Ranking variants of a minibinder against Ten1

An arginine on a strand of the CST complex subunit Ten1, from Eurotiales, stood out among hydrophobic neighbors at the site where a 75-residue helical minibinder was modelled. The site also took in a loop near the target's N-terminus and a helix of mixed acidic and nonpolar character.

Target sequence: MNGPPPTRLVFISELRTVPHHSKVRFIGCVTHYDVKSGRLGVEHKRRSPSSTKPTTNDDDNTTTTTTTTVLVDIYHVLNAIKADDLEVGAWLNVFGYVRPEAHASLQGQVYVEATMIINAGAIRIGEYEQTVCDVQEIDRSVARPF

Starting binder: MTVIEQFNDLVAQLKYNIALFDANSSKKEKRRIEKKIKKLIRQILQLYEQKPEFDLDEYKPVINIFKKFLKKAAQ

Modelled complex:
């Protein structure tokens, strides 16, 4: 197999389940920017079709099922990022690698090392979510380890 | 070949093979064509996942074509 690993179109809530160092593409809404760490906080809370249990995103058995946020390291893309891309509420397409957190207190957590960030503008979130679900369903039907 | 040209070529191949599937009465040949169709759609989806030039909305028609094919093939 030539070239880099295939890019996965995922939701933020799925980032902990993909293999470490996988290349991913996802969308998220900026919640904050931590200048010290150079990490951008993004979130994507999804509408209820993925929630057969309206409150199962609580913290009872697995906090991973409630994970709608991720930290994105933007160090390698700083020269391409515009001020509007960092504003709270901006929607971004994030392309990058899923990396395990190294700190012992963060074991099991991941962050994304961005290789590209594209402002999604006035994205139609509901249509985007349905399209991602459809793509993932197709991937499962043709050949997938996930 | 550009990403757009690659996408258009793969979509054309997908449509062609779906037409072959529809026209073929041989069960063995239909299974061969179905495998080709599944490979093509995965290649198309990989372009989207890897190529930022494509908006997700551009893939919607392809997704719909393939979903219709899957329903037909399951019959």
């Amino acid at each position: 197999m030539n070239g880099p690993p295939p890019t996965r179109l995922v939701f933020i809530s799925e980032l902990r389940t993909v293999p470490h160092h996988s290349k991913v593409r996802f969308i998220g809404c900026v919640t904050h920017y931590d200048v010290k760490s150079g990490r951008l906080g993004v979130e994507h809370k999804r509408r209820s079709p993925s929630s057969t249990k309206p409150t199962t995103n609580d913290d009872d058995n697995t906090t991973t099922t409630t994970t709608t946020t991720v930290l994105v390291d933007i160090y390698h893309v700083l020269n391409a990022i515009k001020a509007d891309d960092l504003e709270v509420g901006a929607w971004l397409n994030v392309f990058g690698y899923v990396r395990p957190e190294a700190h012992a207190s963060l074991q099991g957590q991941v962050y994304v090392e961005a290789t590209m960030i594209i402002n999604a503008g006035a994205i139609r979130i509901g249509e985007y979510e349905q399209t991602v679900c459809d793509v993932q369903e197709i991937d499962r039907s043709v050949a997938r380890p996930f | 070949m550009t990403v757009i040209e690659q996408f258009n070529d793969l979509v054309a191949q997908l449509k062609y093979n779906i037409a072959l599937f529809d026209a073929n009465s041989s069960k063995k040949e239909k299974r061969r064509i179905e495998k080709k169709i599944k490979k093509l759609i995965r290649q198309i989806l990989q372009l989207y996942e890897q190529k930022p030039e494509f908006d997700l909305d551009e893939y919607k028609p392809v997704i719909n074509i393939f979903k219709k094919f899957l329903k037909k093939a399951a019959q």

Structures and binding outcomes alike were predicted by computer, not measured. Each round edited the current lead, initially the starting binder.

Round 1 made E49V in binder helix 2, where the glutamate lay against target T7 and L9, near the like charge of D139. The edit was computed to be highly favorable and gave a new lead. Valine kept both packing contacts and gained a backbone hydrogen bond to target R25. Removing the repulsion and placing a nonpolar group beside L9 probably both helped.

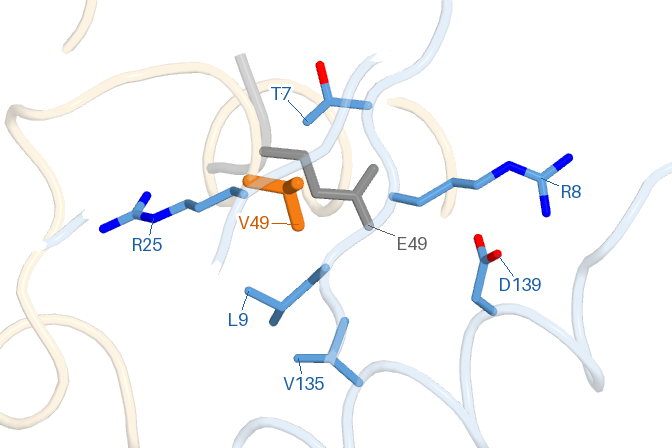
E49V near target T7, L9, R25 and D139, with the old side chain gray, the new one orange and target residues blue. In every panel, a dashed line is a polar contact in that particular model; the discussion ignores those that don't recur across predictions.

Round 2 combined F54V, F66M and L70I. Binder F54, in a loop, had a backbone hydrogen bond to target R25; in helix 3, F66 touched target I138, and L70 touched I138 and V142. The variant was more likely to bind, by the model, and all three edits were carried forward. V54 had no lasting contact, M66 stayed on I138, and I70 met I138 and S141. No single edit could be credited.

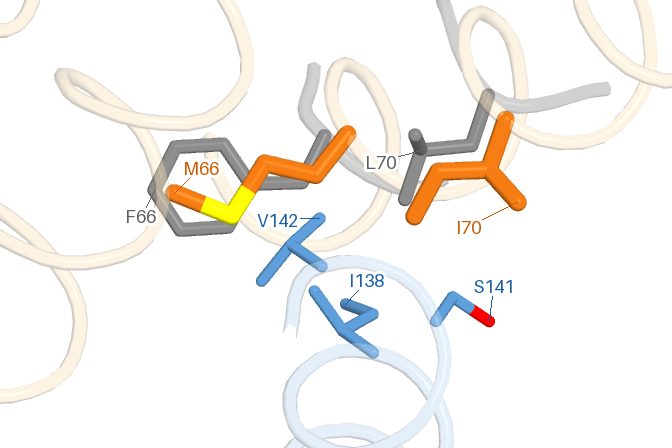
L70I and F66M beside target I138, S141 and V142.

Round 3 tried L45I in helix 2, where the leucine rested on target V135, I138 and D139. The edit was computed to be neutral, and the lead stood. Isoleucine lost V135, but binder Y59 picked up that contact, perhaps compensating.

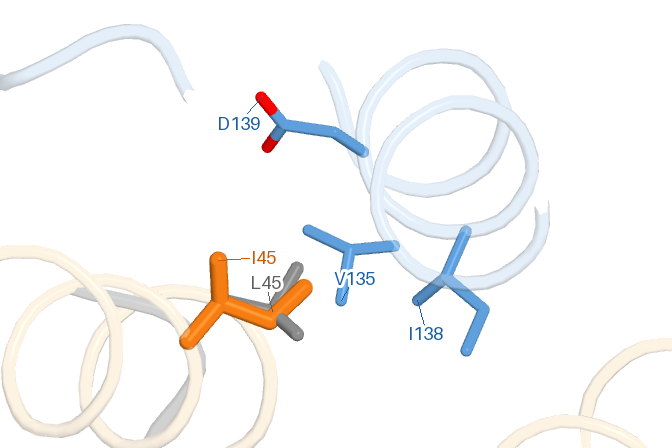
L45I with target V135, I138 and D139.

Round 4, I70V, shortened a helix 3 residue that touched target I138 and S141. By the model, binding was about as likely as before, so I70 stayed. Valine reached only S141, suggesting that this position's contact with I138 added little.

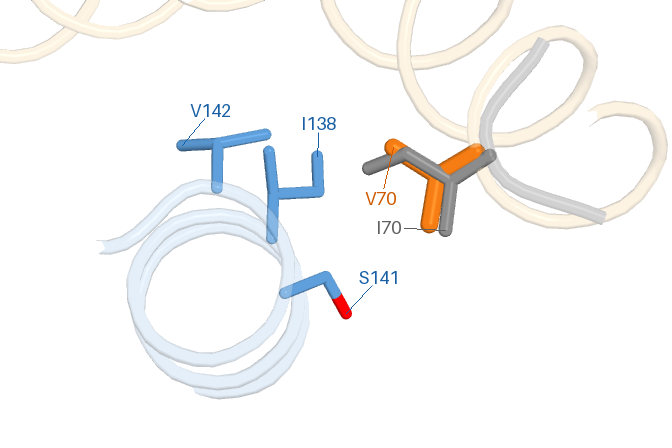
I70V near target I138, S141 and V142.

Round 5 made K60I in helix 3, replacing a lysine salt-bridged to target E127. The prediction hardly moved, and the edit was not kept. Isoleucine only grazed target E127 and T131, so the bridge appeared dispensable.

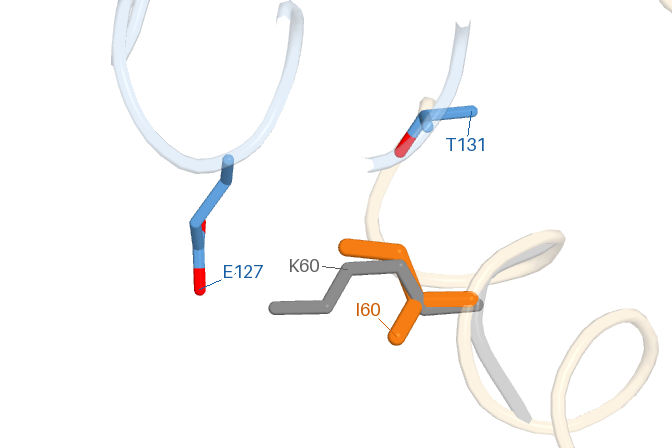
K60I beside target E127 and T131.

Round 6 introduced Y48D in helix 2, where the tyrosine made a backbone hydrogen bond to target R25. The variant was far less likely to bind, by the model, and was dropped. That bond survived, so the contacts did not explain the loss. Plausibly, a small charged group was a poor substitute for an aromatic ring in largely nonpolar surroundings.

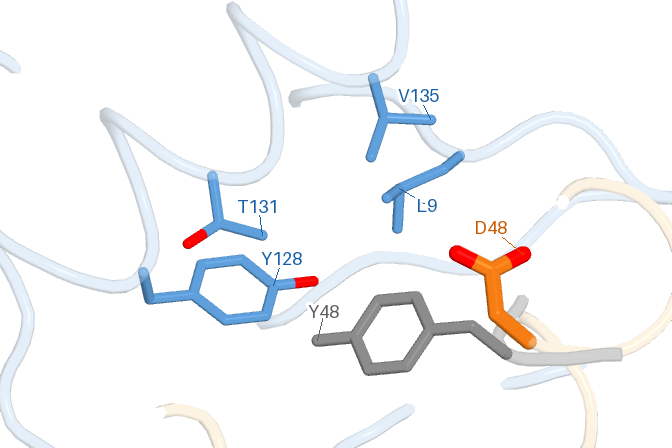
Y48D among target L9, Y128, T131 and V135.

Round 7 returned to the lysine paired with target E127, making K60G. This was computed to be unfavorable. Glycine made no lasting contact, and binder L56 lost its hold on E127. Since isoleucine had given up the salt bridge harmlessly, the likelier cause was glycine's tendency to loosen a helix, or its lack of a side chain.

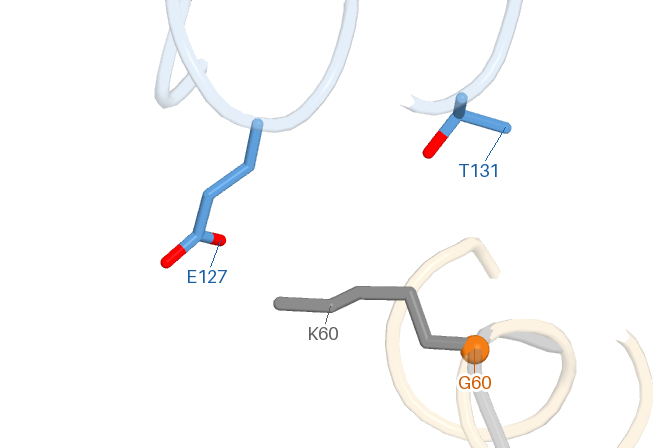
K60G with target E127 and T131.

Round 8 tested R42P in helix 2. The arginine hydrogen-bonded to the backbone of target V142 and leaned on both V142 and the similarly charged R144. The computed effect was negligible, and R42 remained. Proline kept only the packing against V142; relief from repulsion may have offset the lost bond and proline's usual cost in a helix.

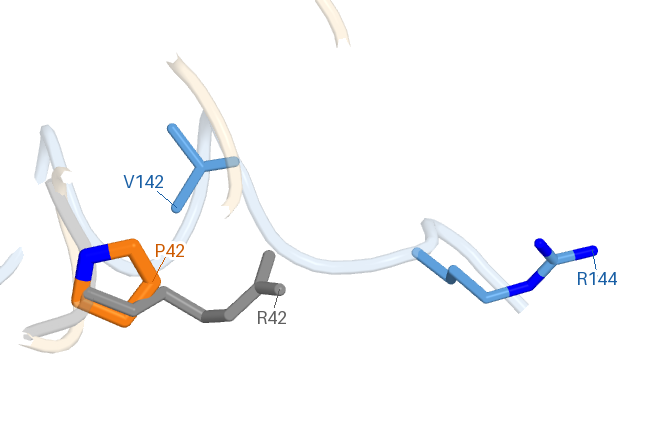
R42P next to target V142 and R144.

Round 9 made Q46M in helix 2, where the glutamine lay on target P6 and hydrogen-bonded to the backbone of T7. By the model, binding became less likely. Methionine held neither contact, probably because its side chain could not donate that bond.

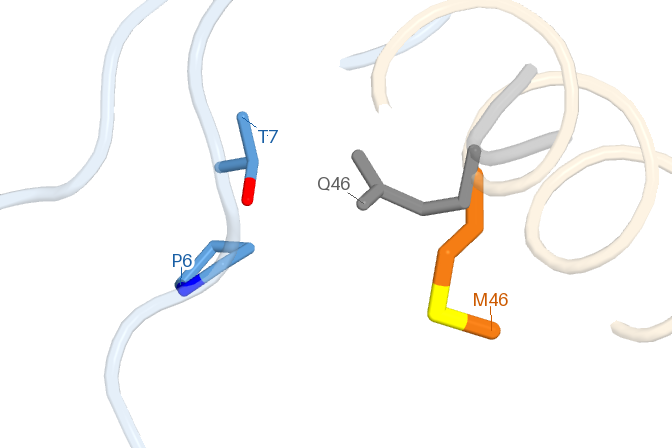
Q46M near target P6 and T7.

Round 10, Q46V, replaced the same partner of target P6 and T7. The edit was computed to be unfavorable. Valine did not engage the target, presumably being too short and lacking a polar tip.

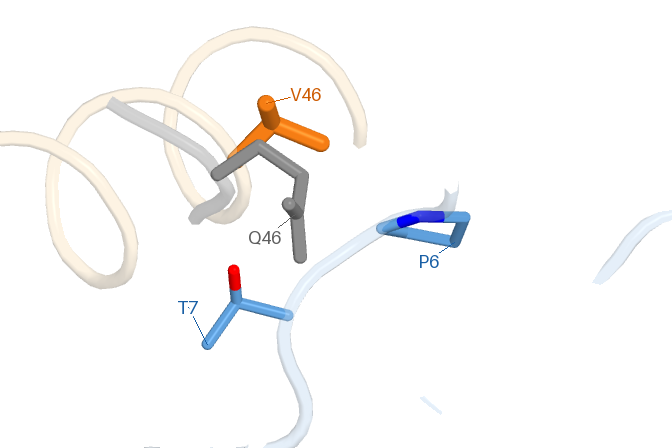
Q46V beside target P6 and T7.

Round 11 made K35R at a helix 2 position with no persistent target contact. Predicted binding was essentially unchanged, as was the lead. Arginine also stayed clear of the target, consistent with a conservative swap outside the interface.

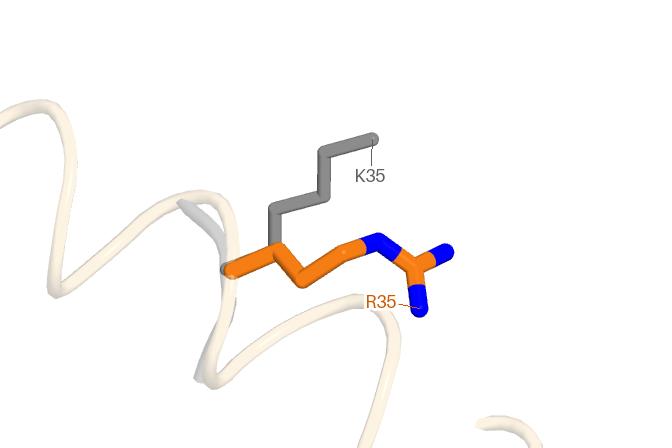
K35R, with no target residue near enough to draw.

Round 12 joined Q46M, V49A and I63R. Binder Q46 engaged target P6 and T7, V49 met T7, L9 and R25, and I63 in helix 3 rested on D134 and I138. The combination was less likely to bind, by the model. M46 lost its contacts and A49 kept only the backbone bond to R25, while R63 gained a hydrogen bond to target T131 and a salt bridge with D134. Q46M had been unfavorable alone and may have accounted for the result; the other edits could not be judged separately.

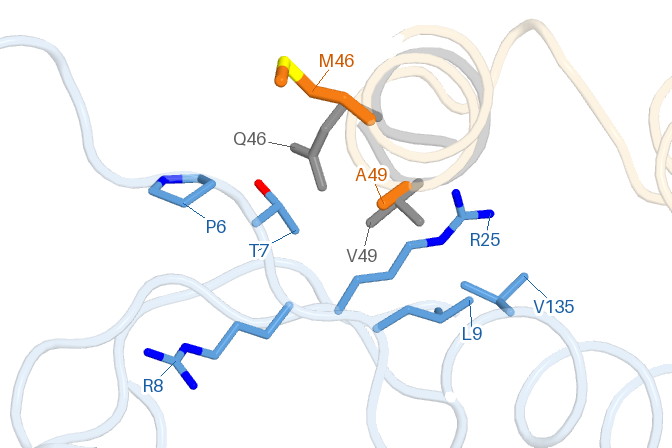
V49A and Q46M with target P6, T7, L9 and R25.

Round 13 tried I41L in helix 2, where the isoleucine touched target V142. The swap was computed to be unfavorable. Leucine touched V142 as well, leaving no clear explanation in the contacts.

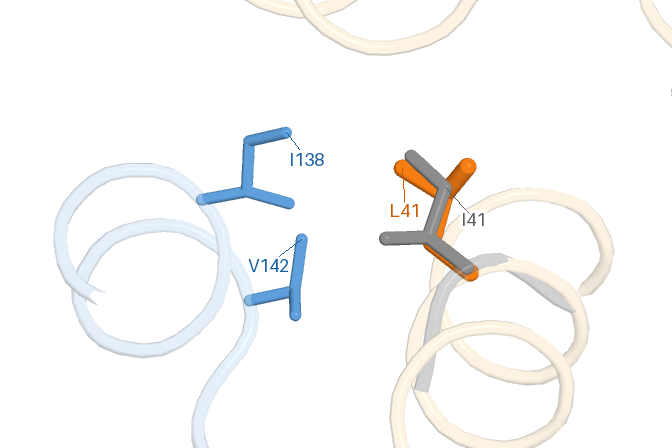
I41L near target I138 and V142.

Round 14, Q46Y, put a ring in place of the glutamine on target P6 and T7. The model rated this variant less likely to bind. Tyrosine found no stable partner, and although binder Q50 now touched and hydrogen-bonded to T7, that apparently did not repay the loss.

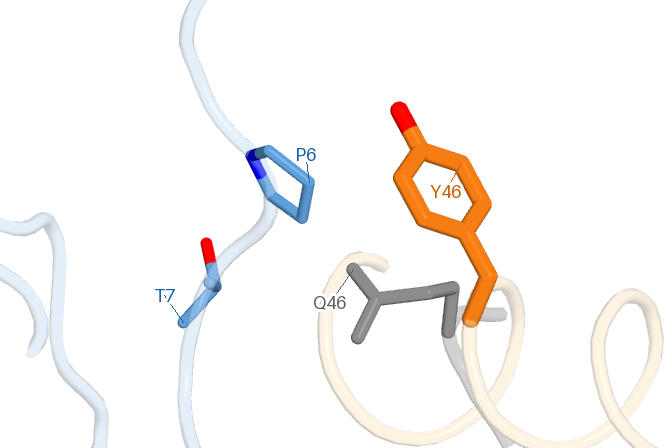
Q46Y with target P6 and T7.

Round 15 made I41V, trimming the isoleucine against target V142. The edit was computed to make little difference and was not adopted. Valine retained the contact. Unlike leucine, both valine and isoleucine branch at the beta carbon, hinting that shape mattered more than size here.

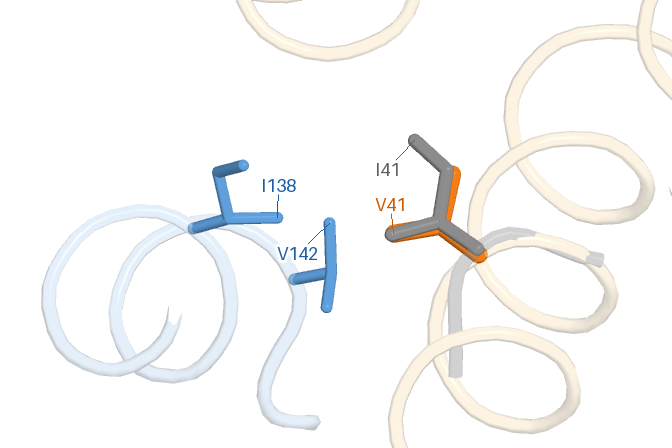
I41V beside target I138 and V142.

Round 16, Q46E, exchanged the amide that met target P6 and T7 for a carboxylate. The computed effect was unfavorable. Glutamate merely brushed P6 and lost the bond to T7. Because it had nearly glutamine's shape but no side-chain donor, it pointed to hydrogen-bond donation as the feature that mattered.

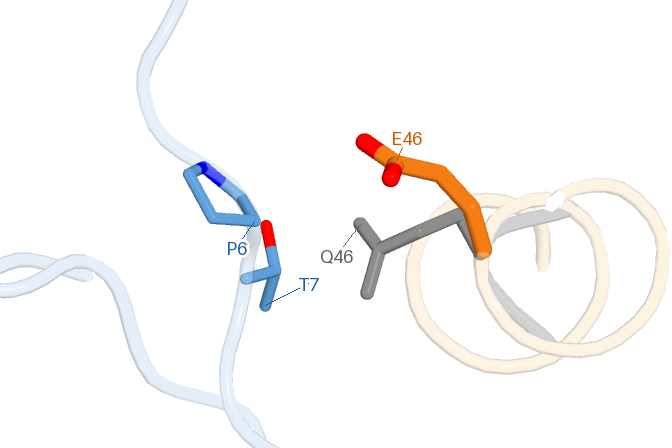
Q46E near target P6 and T7.

Round 17 made Y59T in helix 3, where the tyrosine only skimmed target T131 and V135. By the model, the variant was more likely to bind, and it became the current lead. Threonine had no lasting target contact, and binder L45 lost touch with target D139. These contacts did not explain the gain, though removing a bulky, loosely engaged ring may have let the helices settle.

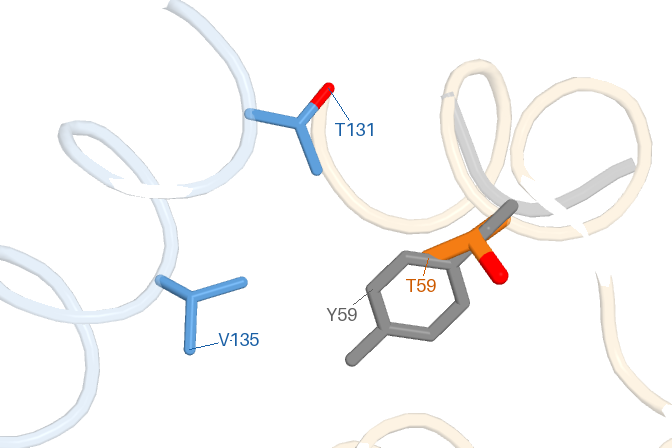
Y59T with target T131 and V135.

The best design overall was this one, carrying E49V, F54V, Y59T, F66M and L70I. It was far more likely to bind than the start, by the model, and its interface was predicted with confidence.

Final binder: MTVIEQFNDLVAQLKYNIALFDANSSKKEKRRIEKKIKKLIRQILQLYVQKPEVDLDETKPVINIMKKFIKKAAQ

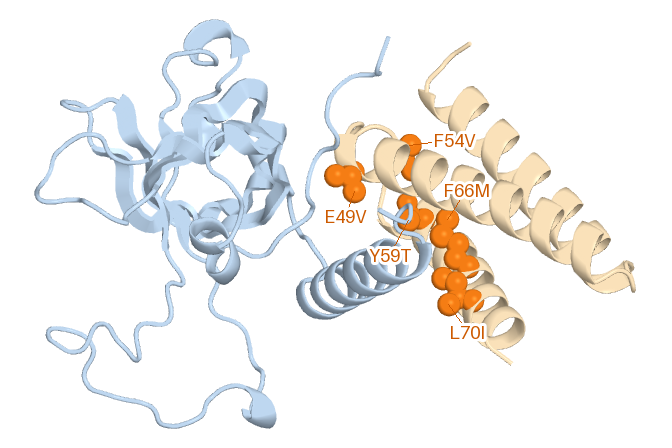
The whole final complex, with the target pale blue, the binder pale orange and side chains that differ from the start as orange spheres.

Taken together, the predictions favored a binder whose helix 2 offered glutamine at 46 to bond with the backbone of target T7, tyrosine rather than aspartate at 48, and a nonpolar residue such as valine at 49 against target T7, L9 and R25. Along the target helix, the preferred design set nonpolar binder residues 41, 45, 66 and 70 against target V135, I138, S141 and V142, with a beta-branched side chain favored at 41. Threonine was preferred to tyrosine at 59, while 35, 42, 45 and 70 tolerated the single edits tried.

Binder P52 on target F95, M116 and I118, and the salt bridges from binder D57 and K67 to target R124 and D134, also formed part of the modelled interface but were never tested. The predictions argued against acidic residues at binder positions 46, 48 and 49, every other tested replacement of Q46, leucine at 41 and glycine at 60.